# Single and combined substitutions in an antibody Fv directed at a DUF2384 domain-containing protein

The binder covers a mostly helical surface of the target. Target Lys20, Leu21 and His70 lie beneath the light chain, Leu67, Asn68 and Ser71 near the middle, and Ile124 and Leu125 at the heavy-chain edge. Nonpolar patches therefore alternate with charged and polar side chains. The target is the DUF2384 domain-containing protein from *Parashewanella spongiae*, possibly a single domain of it. The binder is an antibody Fv, with its heavy and light variable domains written HC and LC.

All structures are computed models, and every statement about binding rests on computed assessment of the interface, not on experiment. Numbering is sequential along each chain, not an antibody scheme. Each candidate is compared with the parent sequence, the best design so far.

Target sequence: MNLPEANNNESIVGFKAAIKLLSSWDCEEKQIKNILNLDELSFKKFKMSPENALLNNEQLLRVSYLLNIHSALRTVFENPDNVVGFMSMKNNNEFFNGHAPIEILETGKLEDFKNVVDQIDRLILV

Starting Fv sequence, the first parent: VH: QVQLVQSGAEVKKPGASVKVSCKASGYTETGKLMVWVRQAPGQGLEWMGDLLYYNGKAFYSENFKGRVTMTRDTSTSTVYMELSSLRSEDTAVYYCARDDLKIYGLVHWGQGTLVTVSS VL: DIQMTQSPSSLSASVGDRVTITCQASQDAFFDVSWYQQKPGKAPKLLIYYAFFFADGVPSRFSGSGSGQDYTLTISSLQPEDFATYYCLQDGSRRGTFGQGTKLEIK

A model of the two together, with the target as the first chain:
């Protein structure tokens, strides 16, 4: 029997990172579940015992997109309030069309994650 | 496939300036940042500053602010680091390094440029 | 600016040993920590980014962990090619800071 590999570590650290990021963006638990594509039972289990968190490759990819968004925001904004506030504030930019960026992520589609990352990266060009 | 090629070694006197170039090939205008890192003989890595490749806006370590200038030339995919008022303690290998848009972290490194400051 | 305190500064170990290298940030680094390996005369090589993701081609015996102010790099079973100097970097808010380095030597 093979012992558990580094994949378990990625799930544990990845879940903790995602919760910290999404909480800093004022996400409610319903939004967090949708963004991470977690059902209610898995979410509760992982919150109670993060050492038992197990994310599939798609969910880990979602975490990587969230970290990319965070990194881009920290590159653009020096003020911490703007870094954490951007994702939850309604945005009149043509792409966001009056929605908060977090509302786009809440759809749960990987394409939307990629598109939000791309839009945040474009702020660096200004 | 990205390759960062730096200009050659330099010998300078105290008080002079040095300008090191870093040319990217393979994936022109990929990545967000070009970072400059130096390493004195037998010492650790020291972050000097970074430059946003797209618009040329730079941020400098406070240890070097006022002495370092980072610029870019988009037509040649080249970034420059100029360090002025050189001292003997500026003797080091100077590296450029860059992220990849798909992997955040300094995944690409130049070969290093030795700058020697001596009387 | 965030300060990074890396420990130990040097470490002697044998092939097959498990080693852990730590970096402590002066404030929350928010997973903006990466780990690099450097062999003499060579540029550093990225191992781990965002505290725990693997760079391409990095063997699975390496792993990264941590949160907040405390971050670790673990090599689960040392191989001869792992004897090198290791650095952590935090680079949040475009103000990077390297740890002091850990020289990993053969015992």
């Amino acid at each position: 029997m093979n012992l558990p590999e580094a994949n378990n570590n990625e799930s544990i650290v990845g879940f903790k990172a995602a919760i910290k990021l999404l909480s800093s963006w004022d996400c409610e638990e319903k939004q967090i579940k949708n963004i991470l594509n977690l059902d209610e039972l898995s979410f509760k289990k992982f919150k109670m015992s993060p050492e038992n968190a197990l994310l599939n490759n798609e969910q880990l990819l979602r975490v990587s997109y969230l970290l990319n968004i965070h990194s881009a925001l920290r590159t653009v904004f020096e003020n911490p309030d703007n870094v954490v506030g951007f994702m939850s504030m309604k945005n009149n930019n043509e792409f966001f069309n009056g929605h908060a960026p977090i509302e786009i992520l809440e759809t749960g589609k990987l394409e939307d994650f990629k598109n939000v990352v791309d839009q945040i990266d474009r702020l660096i060009l200004v | 496939q990205v390759q960062l090629v730096q200009s050659g070694a330099e010998v300078k006197k105290p008080g002079a300036s040095v300008k090191v170039s870093c040319k990217a090939s393979g994936y022109t205008e990929t990545g967000k940042l070009m970072v400059w890192v130096r390493q004195a003989p037998g010492q650790g890595l020291e972050w000097m500053g970074d430059l946003l490749y797209y618009n040329g806006k730079a941020f400098y370590s406070e240890n070097f602010k006022g002495r370092v200038t980072m610029t870019r030339d988009t037509s040649t995919s080249t970034v420059y680091m100029e360090l002025s008022s050189l001292r003997s303690e500026d003797t080091a290998v100077y590296y450029c390094a860059r992220d990849d848009l798909k992997i955040y972290g300094l995944v690409h490194w130049g070969q290093g440029t030795l700058v020697t400051v001596s009387s | 600016d965030i300060q990074m305190t890396q420990s130990p500064s040097s470490l002697s170990a044998s092939v097959g040993d498990r080693v852990t290298i730590t970096c402590q940030a002066s404030q929350d680094a928010f997973f903006d920590v990466s780990w690099y390996q450097q062999k003499p005369g060579k540029a550093p090589k990225l191992l781990i980014y965002y505290a725990f993701f693997f760079a391409d081609g990095v063997p699975s015996r390496f792993s990264g962990s941590g949160s907040g102010q405390d971050y670790t790099l673990t090599i689960s079973s040392l191989q001869p090619e792992d004897f090198a100097t290791y650095y952590c970097l935090q680079d949040g808010s475009r103000r990077g800071t390297f740890g002091q380095g850990t020289k990993l030597e053969i015992k």

## 1. LC Gly92 to Phe

LC Gly92 sits in CDR-L3, where it has no side chain to offer and makes only marginal contact with target Arg74. The candidate places a phenylalanine here.

Predicted binding affinity following Gly92 to Phe turns out much higher, and the substitution is carried forward. The binder resettles on the target, with Phe92 against target His70, Pro80, Val83 and Val84. A likely reason is that a large aromatic side chain covers nonpolar surface that glycine leaves open. The gain comes despite the loss of a salt bridge between LC Asp28 and target Lys20.

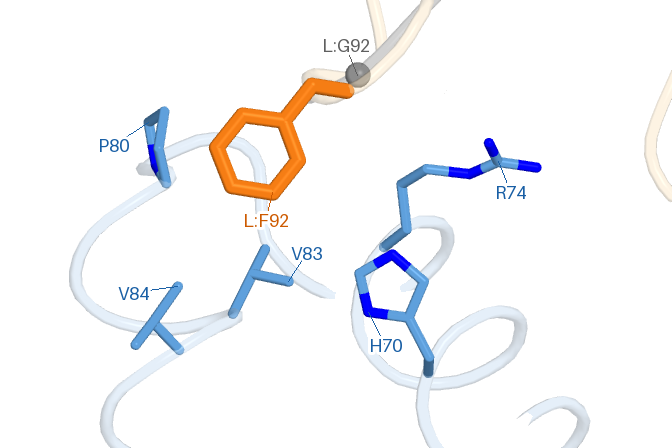
LC Gly92 to Phe, with the old side chain in gray, the new one in orange and target His70, Arg74, Pro80, Val83 and Val84 in blue. Here and below, any dashes link polar atoms that lie close in one sampled model; only those that persist from model to model count as bonds in the text.

## 2. LC Asp32 to Pro, LC Phe54 to Ile and LC Arg94 to Lys

Three light-chain positions change together. Asp32 in CDR-L1 forms a salt bridge with target Arg74 and a hydrogen bond to His70. Phe54 in CDR-L2 has no steady target contact, and Arg94 in CDR-L3 lies against Thr75.

The computed annotation for this triple substitution is strongly affinity-reducing, so the parent sequence stays. The model finds no reliable placement for the variant, and new contacts cannot be read. Proline cannot carry the negative charge that faces Arg74, which may contribute, but the three changes are not separable.

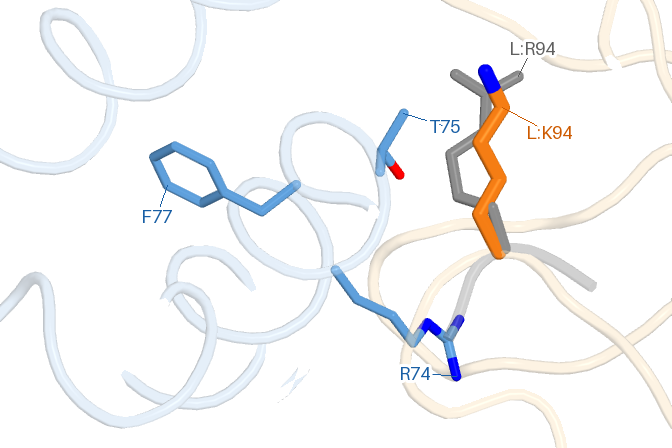
LC Arg94 to Lys, with the variant laid onto the parent pose near target Arg74, Thr75 and Phe77.

## 3. HC Lys32 to Arg, HC Leu101 to Ile and HC Ile103 to Lys

HC Lys32 in CDR-H1 forms a salt bridge with target Asp121 and lies against Ile124. In CDR-H3, Leu101 grazes Asn68 and Ile103 has no steady contact.

If the parent is edited by these three substitutions, it is expected to bind the target more strongly, and all three are carried forward. Arg32 keeps the salt bridge with Asp121, adds hydrogen bonds to Asn68 and Ser71, and rests against Ser71, Ala72 and Thr75. Positions 101 and 103 contact the target no more than before. The larger, still positively charged Arg32 is the likeliest contributor, though no variant isolates it.

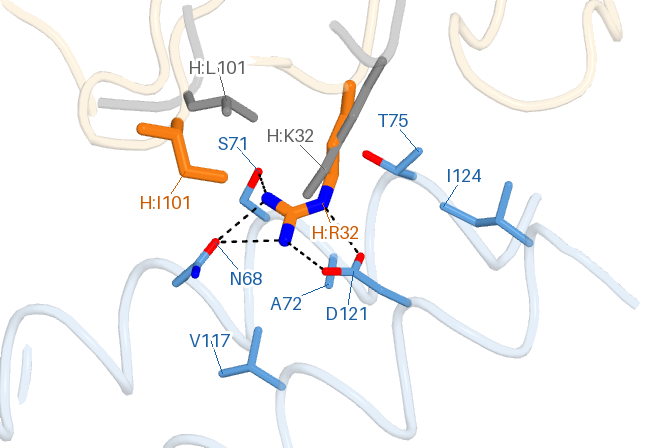
HC Lys32 to Arg and Leu101 to Ile, beside target Asn68, Ser71, Ala72, Thr75, Val117, Asp121 and Ile124.

## 4. HC Arg32 to His, HC Leu52 to Tyr and LC Phe31 to Leu

The new HC Arg32 is exchanged for histidine. HC Leu52 in CDR-H2, which lies against target Ile124, becomes tyrosine. LC Phe31 in CDR-L1, which touches Ala17, Leu21 and His70, becomes leucine.

It is through these three substitutions that the parent is modified, and its predicted affinity for the target falls sharply; none is kept. His32 has no steady contact, so the salt bridge with Asp121 and the hydrogen bonds disappear. Tyr52 stays on Ile124 and gains a hydrogen bond to its backbone, while Leu31 now touches only Lys20. Loss of the arginine contacts plausibly matters, but the shares of the three changes remain unknown.

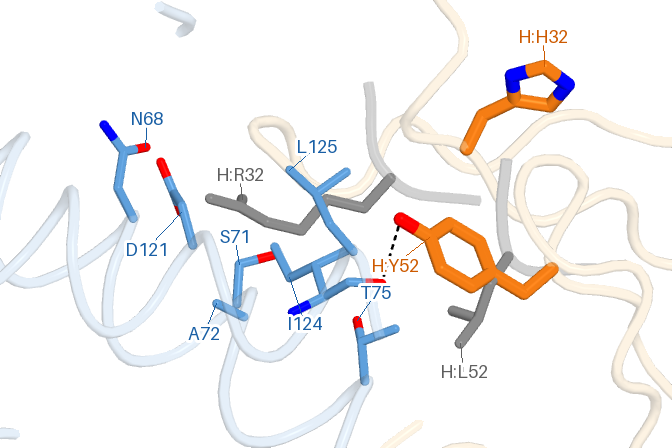
HC Arg32 to His and Leu52 to Tyr, with target Asn68, Ser71, Ala72, Thr75, Asp121, Ile124 and Leu125.

## 5. LC Phe30 to Tyr

LC Phe30 in CDR-L1 lies against target Leu21, Ser24 and His70. Tyrosine keeps the ring and adds a hydroxyl group.

The outcome for LC Phe30 to Tyr is a binder likely far looser than the parent sequence, which is retained. Tyr30 leaves all three residues and rests on Val84 instead, while HC Arg32 loses its hydrogen bond to Asn68. The added polar group may be poorly tolerated in this partly nonpolar site.

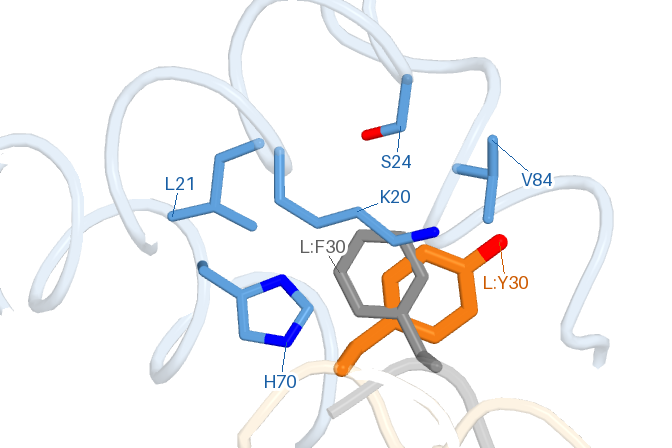
LC Phe30 to Tyr, near target Lys20, Leu21, Ser24, His70 and Val84.

## 6. LC Phe92 to Thr

The phenylalanine introduced at LC 92 touches target Pro80 and Val83 in the current parent. Here threonine takes its place.

Predicted binding affinity following Phe92 to Thr turns out lower, and Phe92 remains. The pose shifts: Thr92 touches Arg74 rather than Pro80 and Val83, and HC Arg32 loses contacts with Asn68, Ser71 and Thr75. A regained salt bridge between LC Asp28 and Lys20 does not compensate. Threonine is probably too small and too polar to replace the aromatic ring.

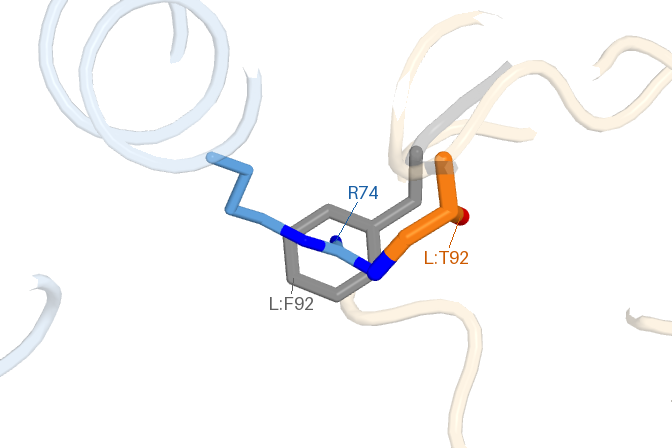
LC Phe92 to Thr, with the old binder laid onto the new pose beside target Arg74.

## 7. LC Phe30 to Glu

The same LC Phe30, seated against target Leu21, Ser24 and His70, is now exchanged for glutamate, which is smaller and negatively charged.

The computed annotation for Phe30 to Glu is strongly affinity-reducing, and the parent sequence is unchanged. The model gives no dependable placement, so no replacement contacts can be described. A charged side chain is likely a poor substitute for an aromatic one beside Leu21, even with Lys20 in the vicinity.

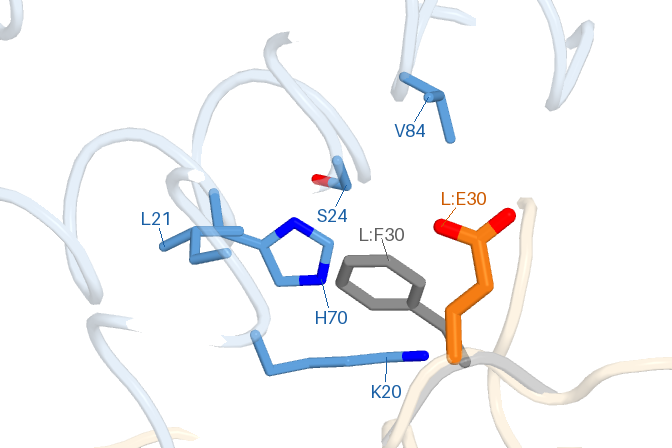
LC Phe30 to Glu, laid onto the parent pose with target Lys20, Leu21, Ser24, His70 and Val84.

## 8. LC Phe53 to Arg, LC Asp91 to Thr and LC Phe92 to Ile

LC Phe53 in CDR-L2 covers target Val13, Gly14, Ala17 and Leu67. Asp91 in CDR-L3 forms a salt bridge with Arg74, and Phe92 touches Pro80 and Val83.

If the parent is edited by this trio, it is expected to bind the target less strongly, and none of the three is adopted. Arg53 gains a salt bridge with Glu10, a hydrogen bond to Ser64 and another to the backbone of Leu60. Thr91 and Ile92 make only fleeting contacts. The new polar contacts apparently do not repay the lost nonpolar contact and the lost Asp91 salt bridge, although the individual effects cannot be assigned.

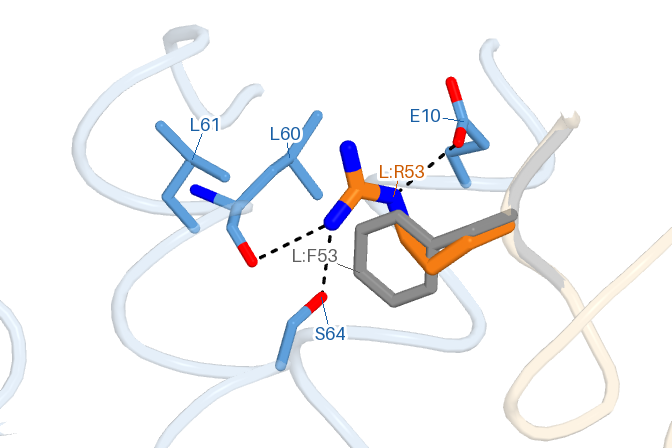
LC Phe53 to Arg, with the old binder laid onto the new pose near target Glu10, Leu60, Leu61 and Ser64.

## 9. LC Asp32 to Glu

LC Asp32 forms a salt bridge with target Arg74 and a hydrogen bond to His70, resting against both. Glutamate preserves the negative charge on a longer side chain.

It is through Asp32 to Glu that the parent is modified, and its predicted affinity for the target falls; aspartate stays. In the shifted pose, Glu32 bonds to Ser71 and leaves both His70 and Arg74. HC Arg32 also loses contact with Ser71 and Thr75. Charge alone seems insufficient here, and the shorter acid appears to suit the site better.

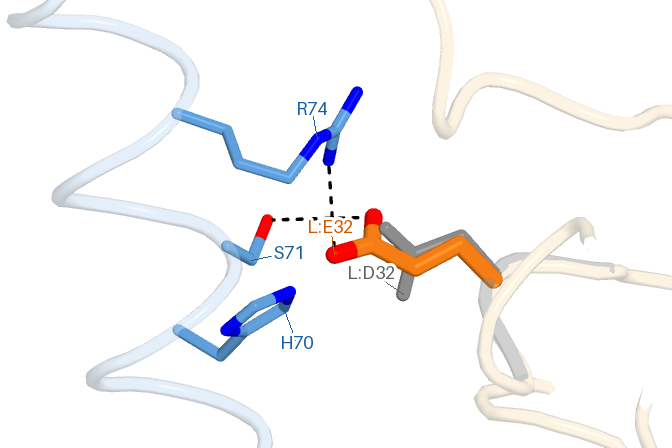
LC Asp32 to Glu, with the old binder laid onto the new pose beside target His70, Ser71 and Arg74.

## 10. LC Phe53 to Leu

LC Phe53 again lies over target Val13, Gly14, Ala17 and Leu67. Leucine is also nonpolar but smaller, and it lacks the ring.

The outcome for LC Phe53 to Leu is a binder likely far looser than the parent sequence, which stands. The pose shifts and Leu53 merely grazes Glu10, losing all four earlier contacts. HC Tyr104 also comes away from Leu67. The smaller side chain probably cannot cover the same nonpolar surface.

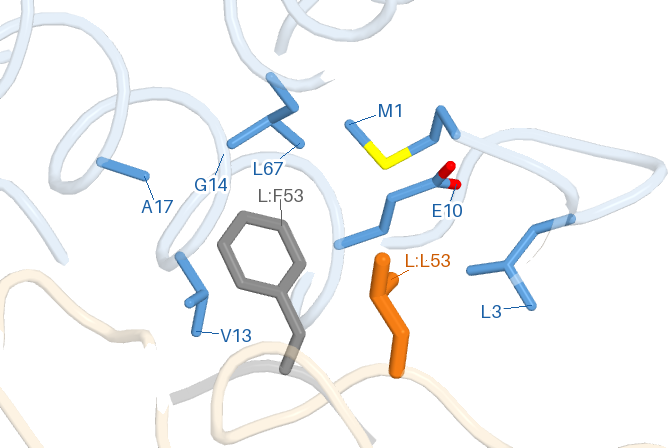
LC Phe53 to Leu, near target Met1, Leu3, Glu10, Val13, Gly14, Ala17 and Leu67.

## 11. HC Tyr104 to Trp, LC Phe31 to Met and LC Phe92 to Glu

HC Tyr104 in CDR-H3 rests against target Leu67, Asn68 and Ser71. LC Phe31 touches Ala17, Leu21 and His70, and LC Phe92 touches Pro80 and Val83.

Predicted binding affinity following these three substitutions turns out much lower, and the parent sequence is kept. No trustworthy pose emerges, so the contacts explain little. Putting a negative charge at LC 92, beside nonpolar Pro80 and Val83, is a plausible liability, but Trp104 and Met31 cannot be excluded as causes.

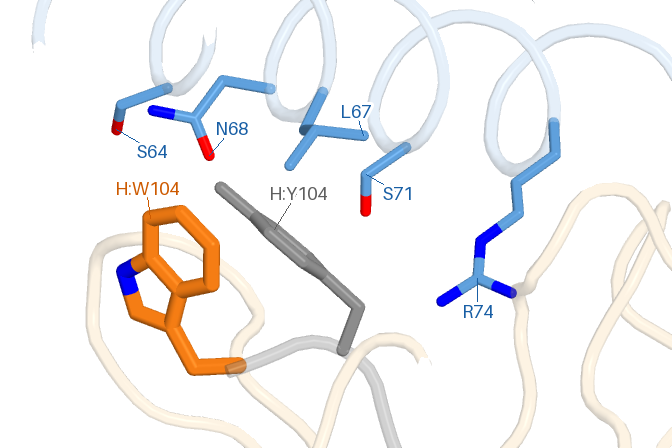
HC Tyr104 to Trp, with target Ser64, Leu67, Asn68, Ser71 and Arg74.

## 12. HC Arg32 to Gln, LC Tyr50 to Val and LC Phe52 to Ile

HC Arg32 holds target Asp121, Asn68 and Ser71. In CDR-L2, LC Tyr50 lies against Leu67, His70 and Arg74, and Phe52 against Val13.

The computed annotation for this combination is affinity-reducing, so nothing is carried forward. Gln32 and Val50 have no steady contact, while Ile52 remains on Val13. Uncharged glutamine cannot form the salt bridge with Asp121, which likely contributes, but Val50 loses its contacts at the same time.

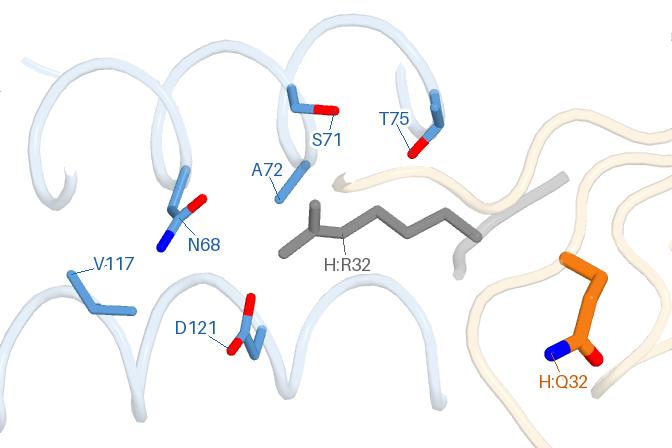
HC Arg32 to Gln, beside target Asn68, Ser71, Ala72, Thr75, Val117 and Asp121.

## 13. LC Arg94 to Tyr

LC Arg94 in CDR-L3 makes a hydrogen bond to the backbone of target Thr75. Tyrosine replaces its flexible, charged side chain with an aromatic one.

If the parent is edited by Arg94 to Tyr, it is expected to bind the target less strongly, and arginine is retained. Tyr94 still rests against Thr75 but loses the hydrogen bond. The pose shifts, costing HC Arg32 its contacts with Asn68, Ser71 and Thr75. The lost polar contact may matter, and so may this wider disturbance.

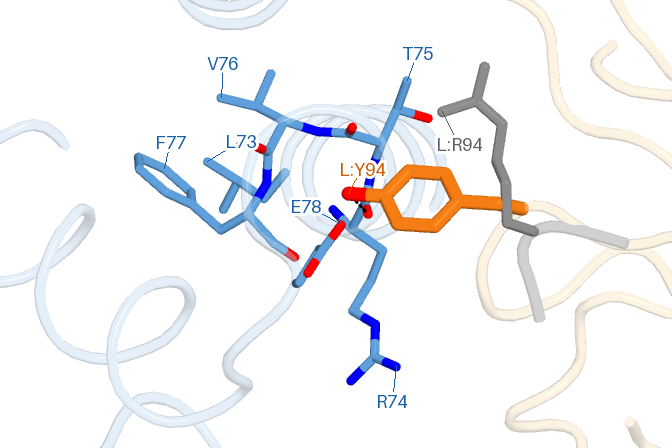
LC Arg94 to Tyr, with the old binder laid onto the new pose near target Leu73, Arg74, Thr75, Val76, Phe77 and Glu78.

## 14. HC Phe59 to Tyr, LC Phe30 to Ile and LC Asp32 to Gly

HC Phe59 in CDR-H2 lies against target Glu78. LC Phe30 covers Leu21, Ser24 and His70, and LC Asp32 pairs with Arg74 and His70.

It is through these three substitutions that the parent is modified, and its predicted affinity for the target falls sharply; all are dropped. Tyr59 keeps its place on Glu78, but Ile30 only brushes Ser24 and Val84, and Gly32 has no steady contact. Losing both an aromatic ring and a negative charge in CDR-L1 is the likely problem, with the two effects unseparated.

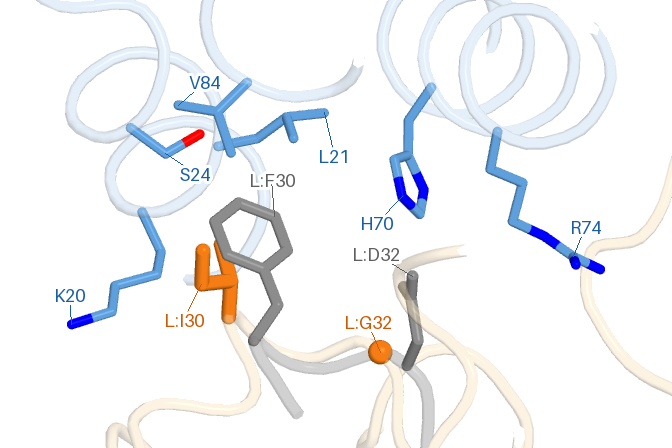
LC Phe30 to Ile and Asp32 to Gly, with target Lys20, Leu21, Ser24, His70, Arg74 and Val84.

## 15. HC Tyr104 to Phe

HC Tyr104 lies against target Leu67, Asn68 and Ser71. Phenylalanine removes only the hydroxyl group.

The outcome for HC Tyr104 to Phe is a binder likely looser than the parent sequence, so tyrosine stays. Phe104 touches the same three residues. Elsewhere, HC Arg32 loses contact with Ser71 and LC Asp32 with Arg74. The contacts at position 104 itself do not explain the decline, though the missing polar group may play a part.

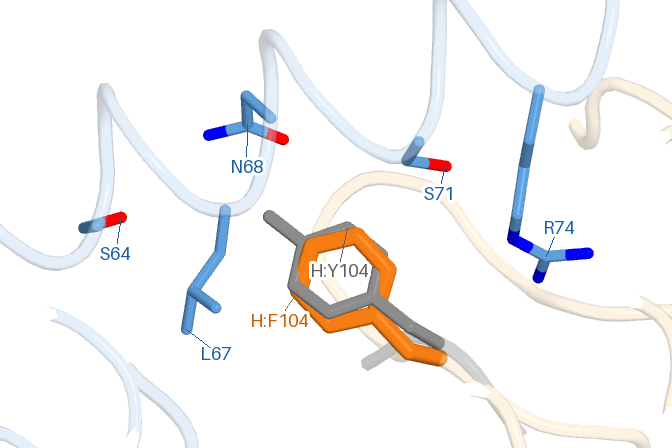
HC Tyr104 to Phe, near target Ser64, Leu67, Asn68, Ser71 and Arg74.

## 16. HC Leu33 to Met, HC Tyr104 to Phe and LC Tyr50 to Phe

HC Leu33 in CDR-H1 only skims target Thr75. HC Tyr104 sits on Leu67, Asn68 and Ser71, and LC Tyr50 on Leu67, His70 and Arg74.

Predicted binding affinity following this combination turns out lower, and the parent sequence is unchanged. Met33 skims Arg74, Phe104 leaves Asn68, and Phe50 exchanges Arg74 for Ala17. Two hydroxyl groups disappear from a partly polar area, a possible reason, but the contacts give no clear verdict on each change.

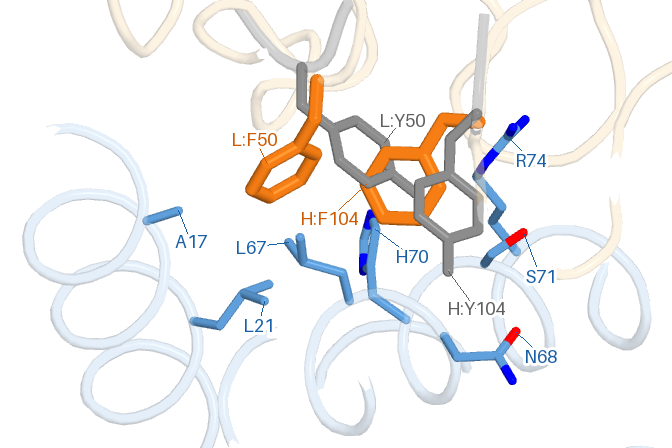
HC Tyr104 to Phe and LC Tyr50 to Phe, beside target Ala17, Leu21, Leu67, Asn68, His70, Ser71 and Arg74.

## 17. LC Phe31 to Leu, LC Phe54 to Arg and LC Ser93 to Trp

LC Phe31 touches target Ala17, Leu21 and His70. Phe54 barely reaches Asn9, and Ser93 in CDR-L3 has no steady contact.

The computed annotation for this trio is affinity-enhancing, and all three enter the parent sequence. Trp93 now lies against Glu78 and Pro80, Leu31 covers Ala17, Lys20 and Leu21, and Arg54 still barely reaches Asn9. The broad aromatic surface of Trp93, where serine touched nothing, is a plausible source of the gain, but no candidate tests it alone.

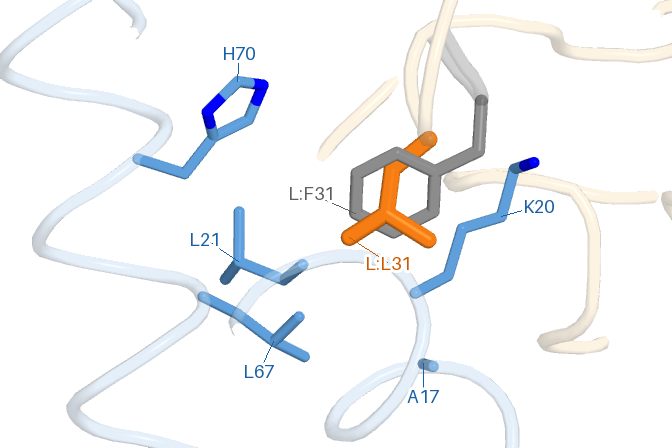
LC Phe31 to Leu, with target Ala17, Lys20, Leu21, Leu67 and His70.

## The resulting design and what this target wants from a binder

The overall best design is this last parent, predicted to bind far more strongly than the starting Fv. It carries LC Gly92 to Phe, then HC Lys32 to Arg, Leu101 to Ile and Ile103 to Lys, then LC Phe31 to Leu, Phe54 to Arg and Ser93 to Trp.

Final Fv sequence: VH: QVQLVQSGAEVKKPGASVKVSCKASGYTETGRLMVWVRQAPGQGLEWMGDLLYYNGKAFYSENFKGRVTMTRDTSTSTVYMELSSLRSEDTAVYYCARDDIKKYGLVHWGQGTLVTVSS VL: DIQMTQSPSSLSASVGDRVTITCQASQDAFLDVSWYQQKPGKAPKLLIYYAFFRADGVPSRFSGSGSGQDYTLTISSLQPEDFATYYCLQDFWRRGTFGQGTKLEIK

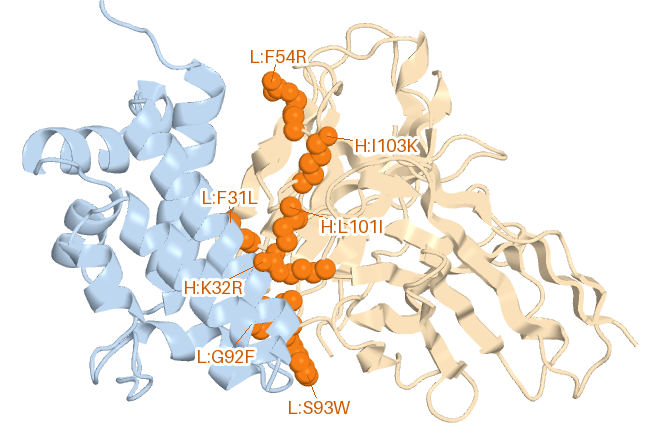
The whole final complex, with the target in pale blue, the binder in pale orange and the side chains that differ from the start as orange spheres.

The predictions favor aromatic side chains at three light-chain positions. Phe92 covers target Pro80, Val83 and Val84, and its replacement by threonine alone is unfavorable. Phe30 tolerates neither tyrosine nor glutamate, and Phe53 does not tolerate leucine. Trp93 looks useful against Glu78 and Pro80, though it is seen only in combination. Position 31 is less clear, since leucine appears in both a losing and a winning combination.

Charge matters at defined points. An aspartate at LC 32 suits target Arg74 and His70, and even glutamate is predicted to be worse. An arginine at HC 32 suits Asp121, Asn68 and Ser71; histidine and glutamine do poorly there, but only alongside other changes. LC Arg94 is preferred to tyrosine beside Thr75, and HC Tyr104 to phenylalanine beside Leu67, Asn68 and Ser71.

The predictions advise against shrinking the aromatic contacts, placing an acid at LC 30, or giving up the charges that face Arg74 and Asp121. New polar contacts do not necessarily repay lost nonpolar ones, as the combination containing LC Phe53 to Arg suggests.